# Mutating an antibody Fv against the copper chaperone CopZ

The target was the copper chaperone CopZ from Aquamicrobium aerolatum.

Target sequence: MEISLNIEGMTCGGCKAAVERILLAQPGISMASVDLANGSAIVTAGTGTAPQTVADALTAAGYTARVQN

Starting Fv, numbered sequentially along each chain: VH: QVQLVQSGGEVKKPGASVKVSCKASGYTFTDSDTSWVRQAPGQGLEWMGWIDDDTGNKNYEQKFQGRVTMTTDTSTGTAYMELRSLTSDDTAVYYCARDDDDDDDDDSDFYFDVWGQGTTVTVSS VL: DIQLTQSPDSLAVSLGERATINCKSSQSKGGYDVLAELIAWYQQKPGQPPKLLIYWRDDRASGVPDRFSGSGSGTDFTLTISSLQAEDVAVYYCQQLYGNSYTFGGGTKVDIK

Folding the sequences together gives this model.
Amino acid sequence: MEISLNIEGMTCGGCKAAVERILLAQPGISMASVDLANGSAIVTAGTGTAPQTVADALTAAGYTARVQN
Amino acid sequence: QVQLVQSGGEVKKPGASVKVSCKASGYTFTDSDTSWVRQAPGQGLEWMGWIDDDTGNKNYEQKFQGRVTMTTDTSTGTAYMELRSLTSDDTAVYYCARDDDDDDDDDSDFYFDVWGQGTTVTVSS
Amino acid sequence: DIQLTQSPDSLAVSLGERATINCKSSQSKGGYDVLAELIAWYQQKPGQPPKLLIYWRDDRASGVPDRFSGSGSGTDFTLTISSLQAEDVAVYYCQQLYGNSYTFGGGTKVDIK
Repeated sequence: MEISLNIEGMTCGGCKAAVERILLAQPGISMASVDLANGSAIVTAGTGTAPQTVADALTAAGYTARVQN
Repeated sequence: QVQLVQSGGEVKKPGASVKVSCKASGYTFTDSDTSWVRQAPGQGLEWMGWIDDDTGNKNYEQKFQGRVTMTTDTSTGTAYMELRSLTSDDTAVYYCARDDDDDDDDDSDFYFDVWGQGTTVTVSS
Repeated sequence: DIQLTQSPDSLAVSLGERATINCKSSQSKGGYDVLAELIAWYQQKPGQPPKLLIYWRDDRASGVPDRFSGSGSGTDFTLTISSLQAEDVAVYYCQQLYGNSYTFGGGTKVDIK
């Protein structure tokens, strides 16, 4: 399935790379596309993945994230 | 050859400002960020802030908010850090570093993979 | 507002022996396994700029010998030098990215015993 995220605090290239690494490290994530300019990301995940858990991982690293549907 | 070359050392009086330059070569300047880090004599490393070398977006460490300005000149591939209202506590070696975020087979790493040689700023009355 | 505490402040190790340097983050909220992913380590010799050794917790930078390794979980991170060489005498710093800001640890000086 596809999960869309809004992400605050991601304002540098290094921040984009950190967010990409965090997303791809989450269980069940196979693809992540991070948009620095719009502060957003789209991830491809297995059906057992909870979208809020993905957002919580980013928030724990200082990138406040919200699931968007 | 990837490198960062900084401007020469400076001696300043309290209350003055200093502007340090950092010229990049051997890579596409706008593909990375520039971070500034300082080190007082006998002390550890202190991150000051970063600037996105493409957009000019920046983030300063809270301690330096209001006293520091980071800028770039993309036509020359040069980053600048200006620190104002200097005190003796600002005596340090100032480094620029490339904060690389691109996956590049030409030996690019992440985080601060390339550093300038350092610029000594001495603030004395 | 992250603080990184390194320990010990200084360390003396015999040539060929293992050196272990610890770094602890003040950030303890949930998701601390994520924080370990964002740790880097630097080496600094006198009169030189720092040199990147490890990023993303355990990835060695280009040209760094495999005697250097990083590890960590939660808020506790470690740099290990498996067999100390004379050229490894330096100060070592951990660094954490949290949000859009970086923080360095206070440094650990490594000497030959």

All structures and effects described here came from computational prediction, not measurement, and real binding may differ.

## Heavy p.Asp109Tyr, light p.Asp58Ser and p.Asn100Asp

This candidate was predicted to improve binding and became the current lead. In CDR-H3, heavy Asp109 had made no steady contact, whereas tyrosine packed against the target's helical Gly14 and Ala17, small residues that leave room for a ring. Heavy Asp101 and Phe110 lost their contacts with those neighbouring surfaces, at Gly13 and Ala17 respectively. Light Ser58 gave up a marginal contact with target Arg21, and light Asp100 kept the hydrogen bond to target Thr11. The tyrosine was a plausible contributor, but its effect was not isolated.

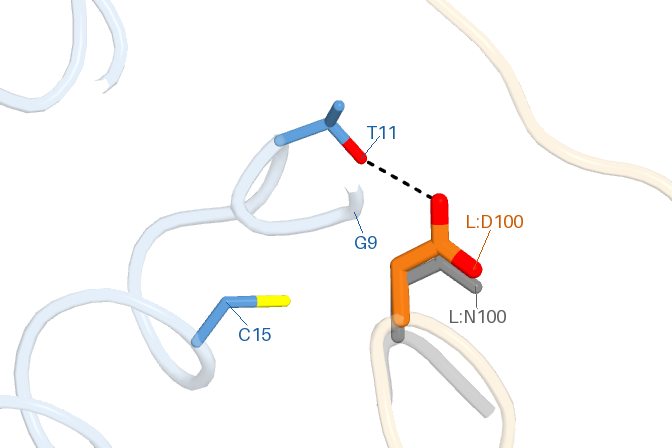
Light p.Asn100Asp near target Gly9, Thr11 and Cys15, with the old side chain gray, the new one orange and target residues blue. Throughout, dashed lines are the polar contacts of just the one model drawn; the description keeps to bonds found in a majority of the models.

## Light p.Gly31Asp, p.Leu38Asn and p.Asp100Gln

Predicted binding fell sharply, and no reliable pose emerged. In the current lead, light Gly31 had no steady contact, Leu38 lay against target Ala18, and Asp100 hydrogen-bonded to target Thr11. A polar asparagine may have suited Ala18 poorly, but the cause remained uncertain.

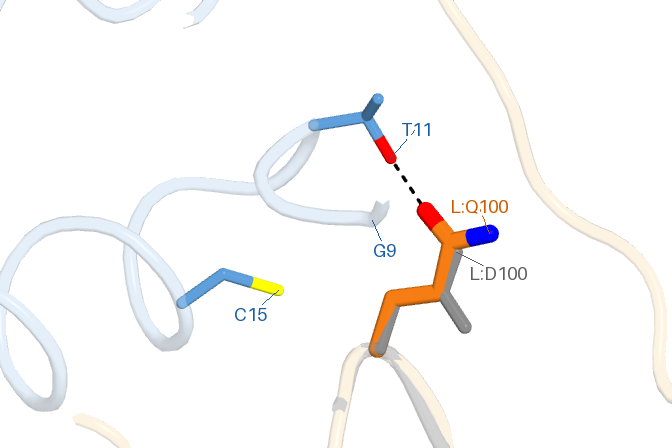
Light p.Asp100Gln near target Gly9, Thr11 and Cys15.

## Light p.Tyr98Phe

Predicted binding was essentially unchanged, so the current lead stayed. Phenylalanine in CDR-L3 covered target Ala61 and Gly62, where a helix gives way to a loop, just as tyrosine had. The hydroxyl appeared dispensable.

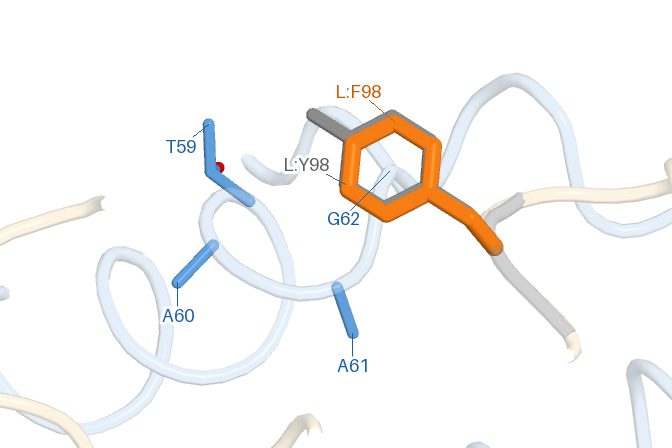
Light p.Tyr98Phe beside target Ala60, Ala61 and Gly62.

## Light p.Lys29Asp

This CDR-L1 mutation was predicted to improve binding, and the candidate became the current lead. Lysine and aspartate both only grazed target Ala60, so direct contacts did not explain the gain. The charge reversal may have acted through longer-range electrostatics or the loop's shape.

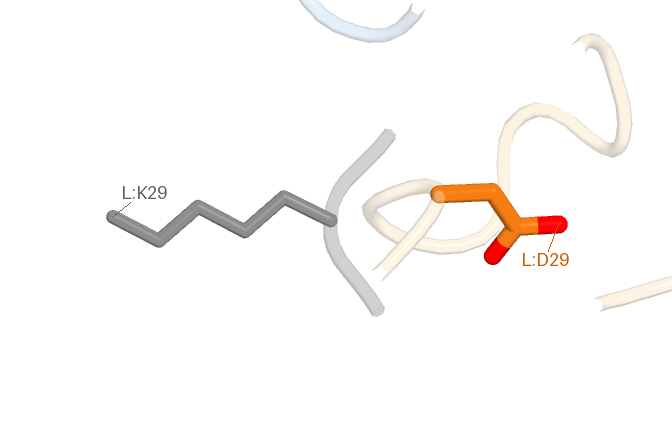
Light p.Lys29Asp, with no target residue close enough to draw.

## Heavy p.Tyr109Leu, light p.Leu97Phe and p.Gly99Lys

Together these were predicted to impair binding. Heavy Leu109 lost the ring's packing on target Gly14 and Ala17. Light Lys99 kept a backbone hydrogen bond to target Tyr63 but lost the one to Ala61, and light Tyr32 lost its bond to target Asp56. Light Phe97 pressed against target Gly14, Cys15 and Ala18, where leucine had made little contact, but the added packing apparently could not compensate.

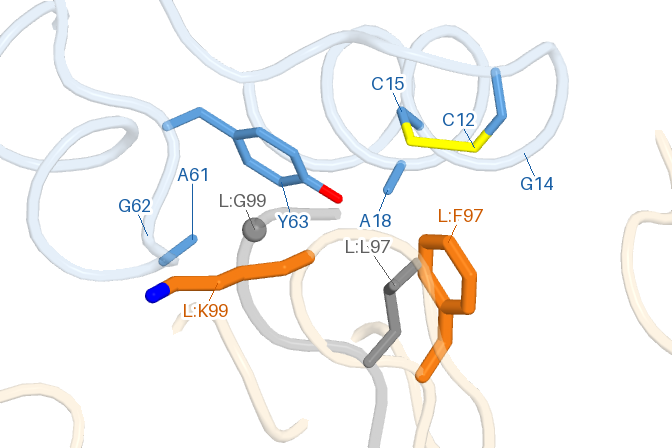
Light p.Gly99Lys and p.Leu97Phe among target Gly14, Cys15, Ala18, Gly62 and Tyr63.

## Light p.Ser28Leu, p.Gly99Ala and p.Asp100Thr

The candidate was predicted to impair binding severely. Light Leu28, like serine, only brushed target Ala60, and Ala99 preserved both backbone hydrogen bonds. Thr100 traded the bond to target Thr11 for packing on Cys15, while heavy Trp50 also lost contact with Thr11. Loosening that target loop may have been costly.

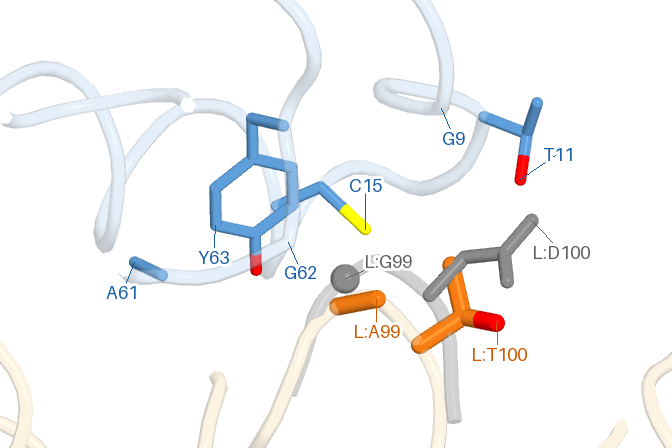
Light p.Gly99Ala and p.Asp100Thr near target Thr11, Cys15, Ala61, Gly62 and Tyr63.

## Heavy p.Tyr109Gly, light p.Tyr32Ile and p.Leu38Met

A large loss of binding was predicted. Glycine at heavy 109 left no side chain to cover target Gly14 and Ala17. Light Tyr32 had hydrogen-bonded to target Asp56 and lain across Asp56, Ala57 and Ala60, whereas isoleucine contacted only Ala57. Light Met38 reached target Ile22 as well as Ala18, probably small recompense for two missing rings.

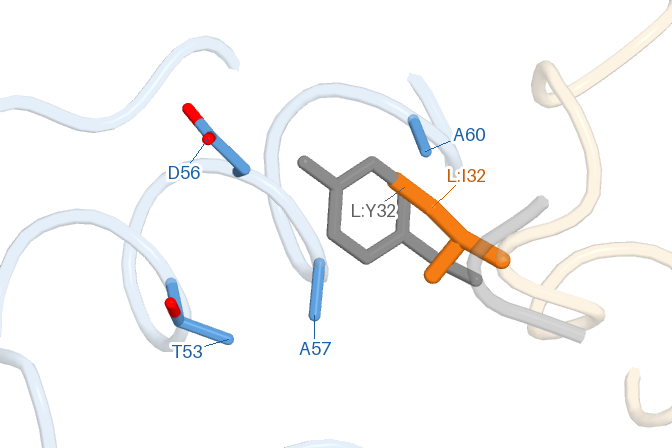
Light p.Tyr32Ile against target Asp56, Ala57 and Ala60.

## Light p.Glu37Tyr

On its own, this mutation was predicted to impair binding. Light Glu37 in CDR-L1 had formed a salt bridge with target Arg21. Tyrosine packed on target Ile22 and Ala25 instead, and light Leu38 shifted from target Ala18 to Ala61. The charge pair seemed worth more than the new hydrophobic contact.

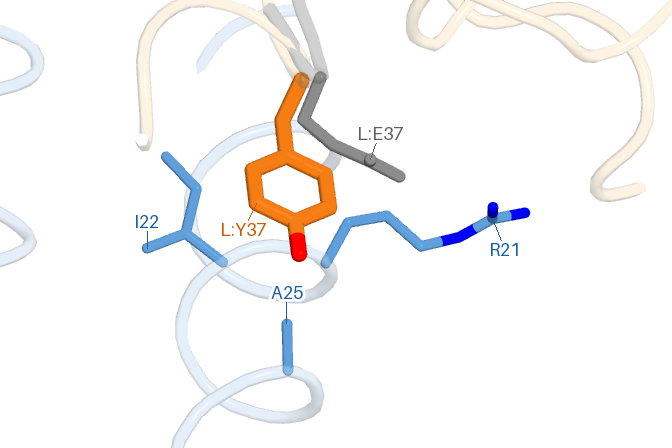
Light p.Glu37Tyr near target Arg21, Ile22 and Ala25.

## Light p.Glu37Leu, p.Tyr98Trp and p.Asp100Glu

This combination was also predicted to impair binding. Light Trp98 kept the packing on target Ala61 and Gly62 and added a hydrogen bond to the Ala60 backbone. The longer Glu100 bonded to both the side chain and backbone of target Thr11. However, Leu37 exchanged the Arg21 salt bridge for packing on target Ile22, a loss that may have outweighed those gains.

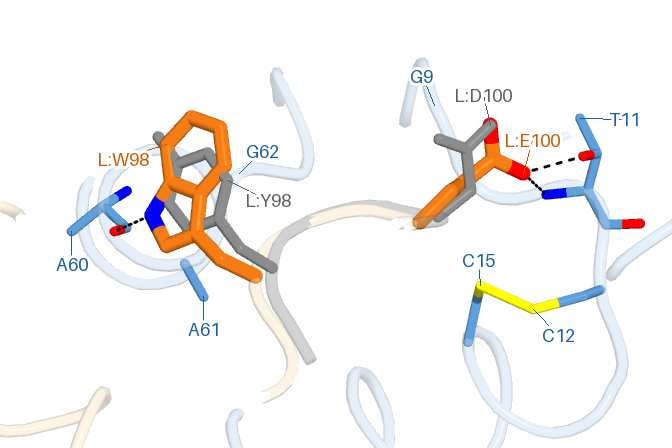
Light p.Asp100Glu and p.Tyr98Trp near target Thr11, Cys15, Ala60, Ala61 and Gly62.

## Heavy p.Trp50Ile, light p.Asp29Met and p.Gly99Tyr

Binding was predicted to suffer greatly, with no dependable pose to inspect. The candidate removed the heavy Trp50 ring from target Thr11 and Cys12 and undid the favorable charge at light 29. It also put a bulky side chain at light 99, where the backbone had closely approached the target. Any of these could have contributed.

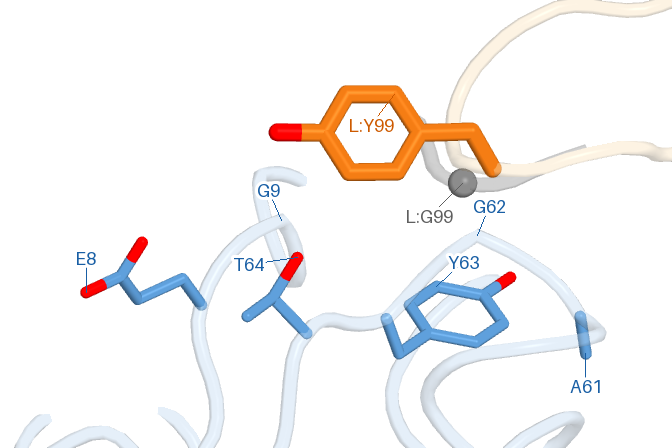
Light p.Gly99Tyr near target Gly9, Ala61, Gly62 and Tyr63.

## Light p.Leu38Gln, p.Tyr98Asp and p.Gly99Glu

These mutations were predicted to impair binding badly, and the complex could not be modelled with confidence. Polar or charged groups replaced light residues that had met target Ala18, Ala61 and Gly62. Burying them against such nonpolar surfaces would probably have been unfavorable.

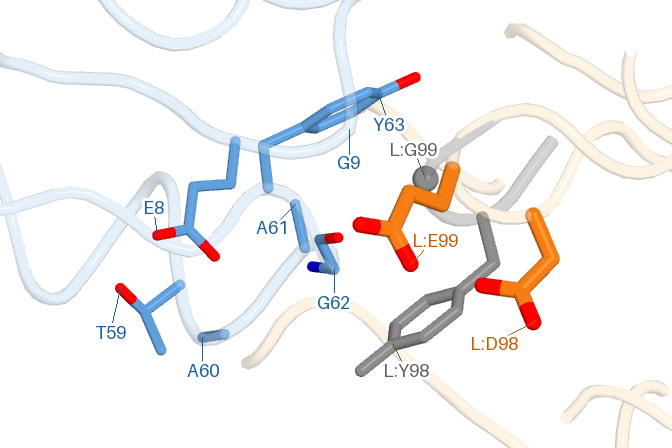
Light p.Gly99Glu and p.Tyr98Asp near target Ala61, Gly62 and Tyr63.

## Light p.Glu37Leu, p.Leu97Phe and p.Tyr98Leu

The prediction was for much weaker binding. Light Leu37 packed on target Arg21, Ile22 and Ala25 but could not form the salt bridge. Leu98 retained target Ala61 and lost Gly62. Phe97 again reached target Gly14, Cys15 and Ala18, while light Trp56 again lost Ala18, suggesting that the two rings competed for space.

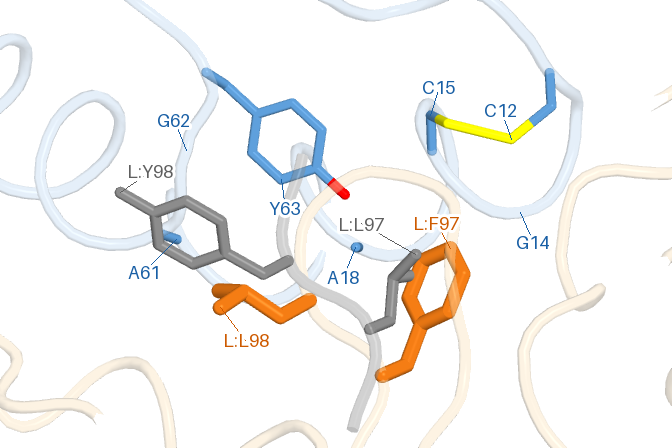
Light p.Leu97Phe and p.Tyr98Leu near target Gly14, Cys15, Ala18, Ala61 and Gly62.

## Light p.Tyr98Ser

This single mutation was predicted to impair binding severely. Serine scarcely reached target Ala61 and left Gly62 uncovered. The hydrogen bonds from light Gly99 to target Ala61 and from light Tyr32 to target Asp56 also disappeared, although light Gln27 gained one to the target's Ala60 backbone. The ring seemed to have supported its neighbours as well.

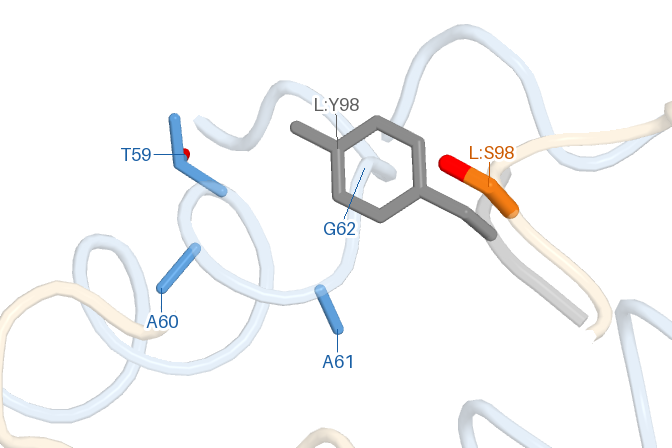
Light p.Tyr98Ser beside target Ala60, Ala61 and Gly62.

## Light p.Val34Glu

Predicted binding dropped steeply. Light Val34 had nestled among Ile22, Ala57, Ala60 and Ala61, a hydrophobic patch on the target's helices. Glutamate found a hydrogen bond to target Gln26 but lost Ala60 and Ala61. One bond probably could not repay the cost of placing a charge there.

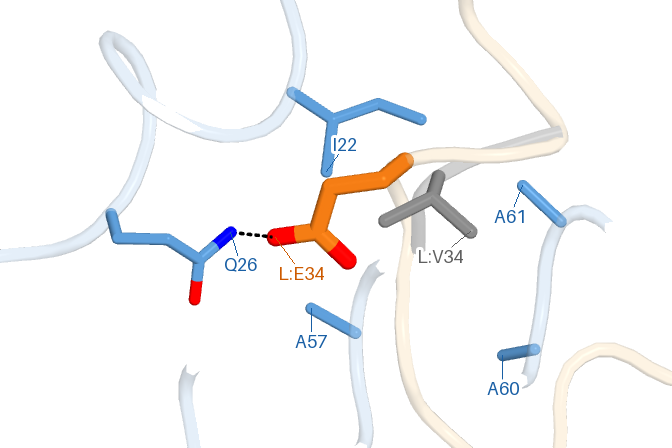
Light p.Val34Glu among target Ile22, Gln26, Ala57, Ala60 and Ala61.

## Heavy p.Tyr109Ile, light p.Tyr32Ile and p.Leu35Phe

This trio was predicted to impair binding substantially. Heavy Ile109, like leucine and glycine before it, made no steady contact. Light Ile32 kept tyrosine's packing this time but could not hydrogen-bond to target Asp56. Light Phe35 skimmed target Ala60 and Ala61 much as leucine had, and light Val34 lost target Ile22. The missing tyrosines were plausible causes.

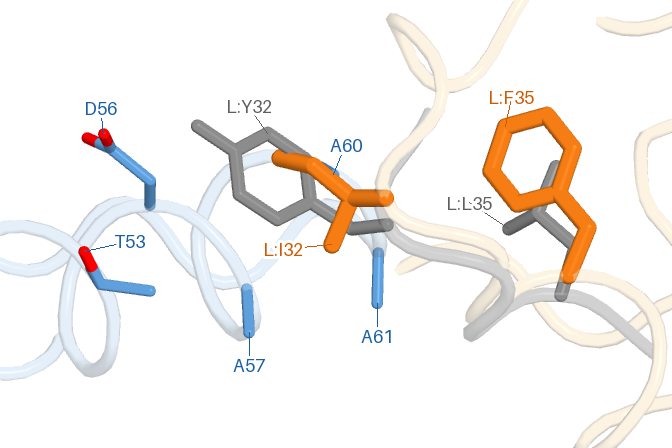
Light p.Tyr32Ile and p.Leu35Phe near target Asp56, Ala57, Ala60 and Ala61.

## Light p.Tyr98Leu

Leucine alone was predicted to impair binding strongly. It still packed on target Ala61 and Gly62, yet light Tyr32 lost its hydrogen bond to target Asp56, as it had with serine. Since phenylalanine had been tolerated, the position appeared to need a flat aromatic ring, beyond simple hydrophobicity.

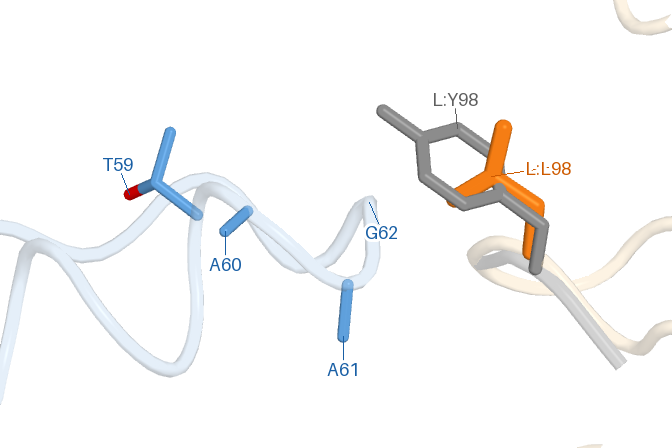
Light p.Tyr98Leu beside target Ala60, Ala61 and Gly62.

## Light p.Leu97Trp, p.Tyr98Val and p.Gly99Asp

A major decline in binding was predicted, and the pose was unreliable. The candidate enlarged light 97, removed the ring at 98 and put a charge at 99, which had hydrogen-bonded to target Ala61 and Tyr63. Losing the ring might have been enough, though the effects could not be separated.

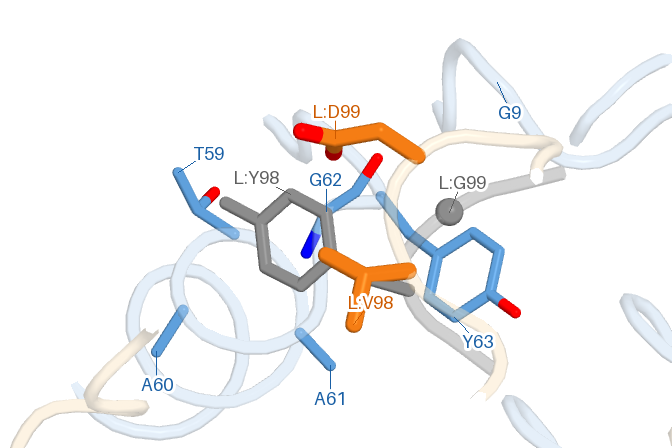
Light p.Gly99Asp and p.Tyr98Val, laid onto the earlier design's pose, near target Ala61, Gly62 and Tyr63.

## Light p.Leu38Phe, p.Leu97Gln and p.Gly99Val

These were predicted to impair binding markedly. Light Phe38 added target Ile22 to its Ala18 contact, while Gln97 only grazed target Tyr63. Val99 packed on target Gly62 and Tyr63 but lost both backbone hydrogen bonds, perhaps because its branched side chain held the chains apart. Heavy Trp50, light Tyr32 and light Trp56 also lost interactions.

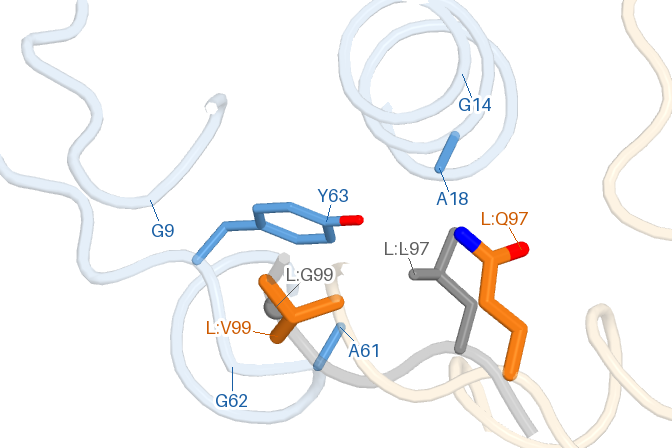
Light p.Gly99Val and p.Leu97Gln near target Gly14, Ala18, Ala61, Gly62 and Tyr63.

## The final design and what CopZ favored

The best design carried heavy p.Asp109Tyr with light p.Lys29Asp, p.Asp58Ser and p.Asn100Asp. It was predicted to bind far better than the starting Fv, with a confidently modelled interface.

Final sequence: VH: QVQLVQSGGEVKKPGASVKVSCKASGYTFTDSDTSWVRQAPGQGLEWMGWIDDDTGNKNYEQKFQGRVTMTTDTSTGTAYMELRSLTSDDTAVYYCARDDDDDDDDDSYFYFDVWGQGTTVTVSS VL: DIQLTQSPDSLAVSLGERATINCKSSQSDGGYDVLAELIAWYQQKPGQPPKLLIYWRSDRASGVPDRFSGSGSGTDFTLTISSLQAEDVAVYYCQQLYGDSYTFGGGTKVDIK

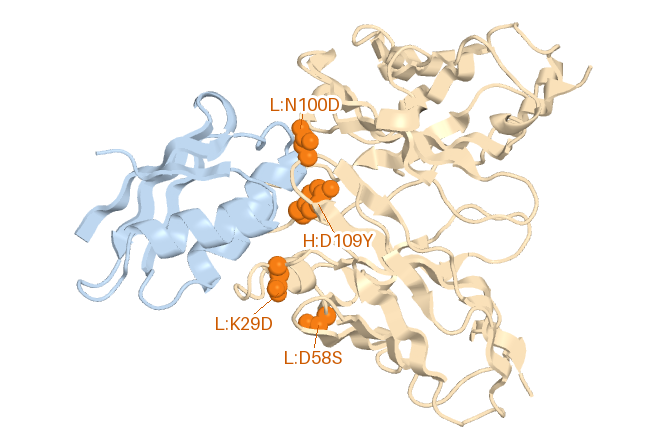
The whole final complex, with the target pale blue, the binder pale orange and side chains that differ from the start as orange spheres.

Single mutations gave the clearest evidence. The predictions favored an aromatic ring at light 98 over target Ala61 and Gly62, a small hydrophobic residue at light 34 against Ile22 and Ala57, and an acid at light 37 facing Arg21. They also preferred aspartate to lysine at light 29, for reasons the contacts left open.

Combined mutations suggested, less firmly, keeping tyrosine at heavy 109 over target Gly14 and Ala17, and at light 32 beside Asp56. They also pointed to leucine at light 38 against Ala18, glycine at light 99 for backbone bonding, and a hydrogen-bond partner for Thr11 at light 100. Heavy Asp33 and Trp50 held target Thr11 to Gly13, while light Trp56 and Asp59 met Arg21, though none was tested alone.

The predictions disfavored charges on the hydrophobic patch, aliphatic substitutes for interface rings, and extra packing gained at the expense of a salt bridge or backbone hydrogen bond.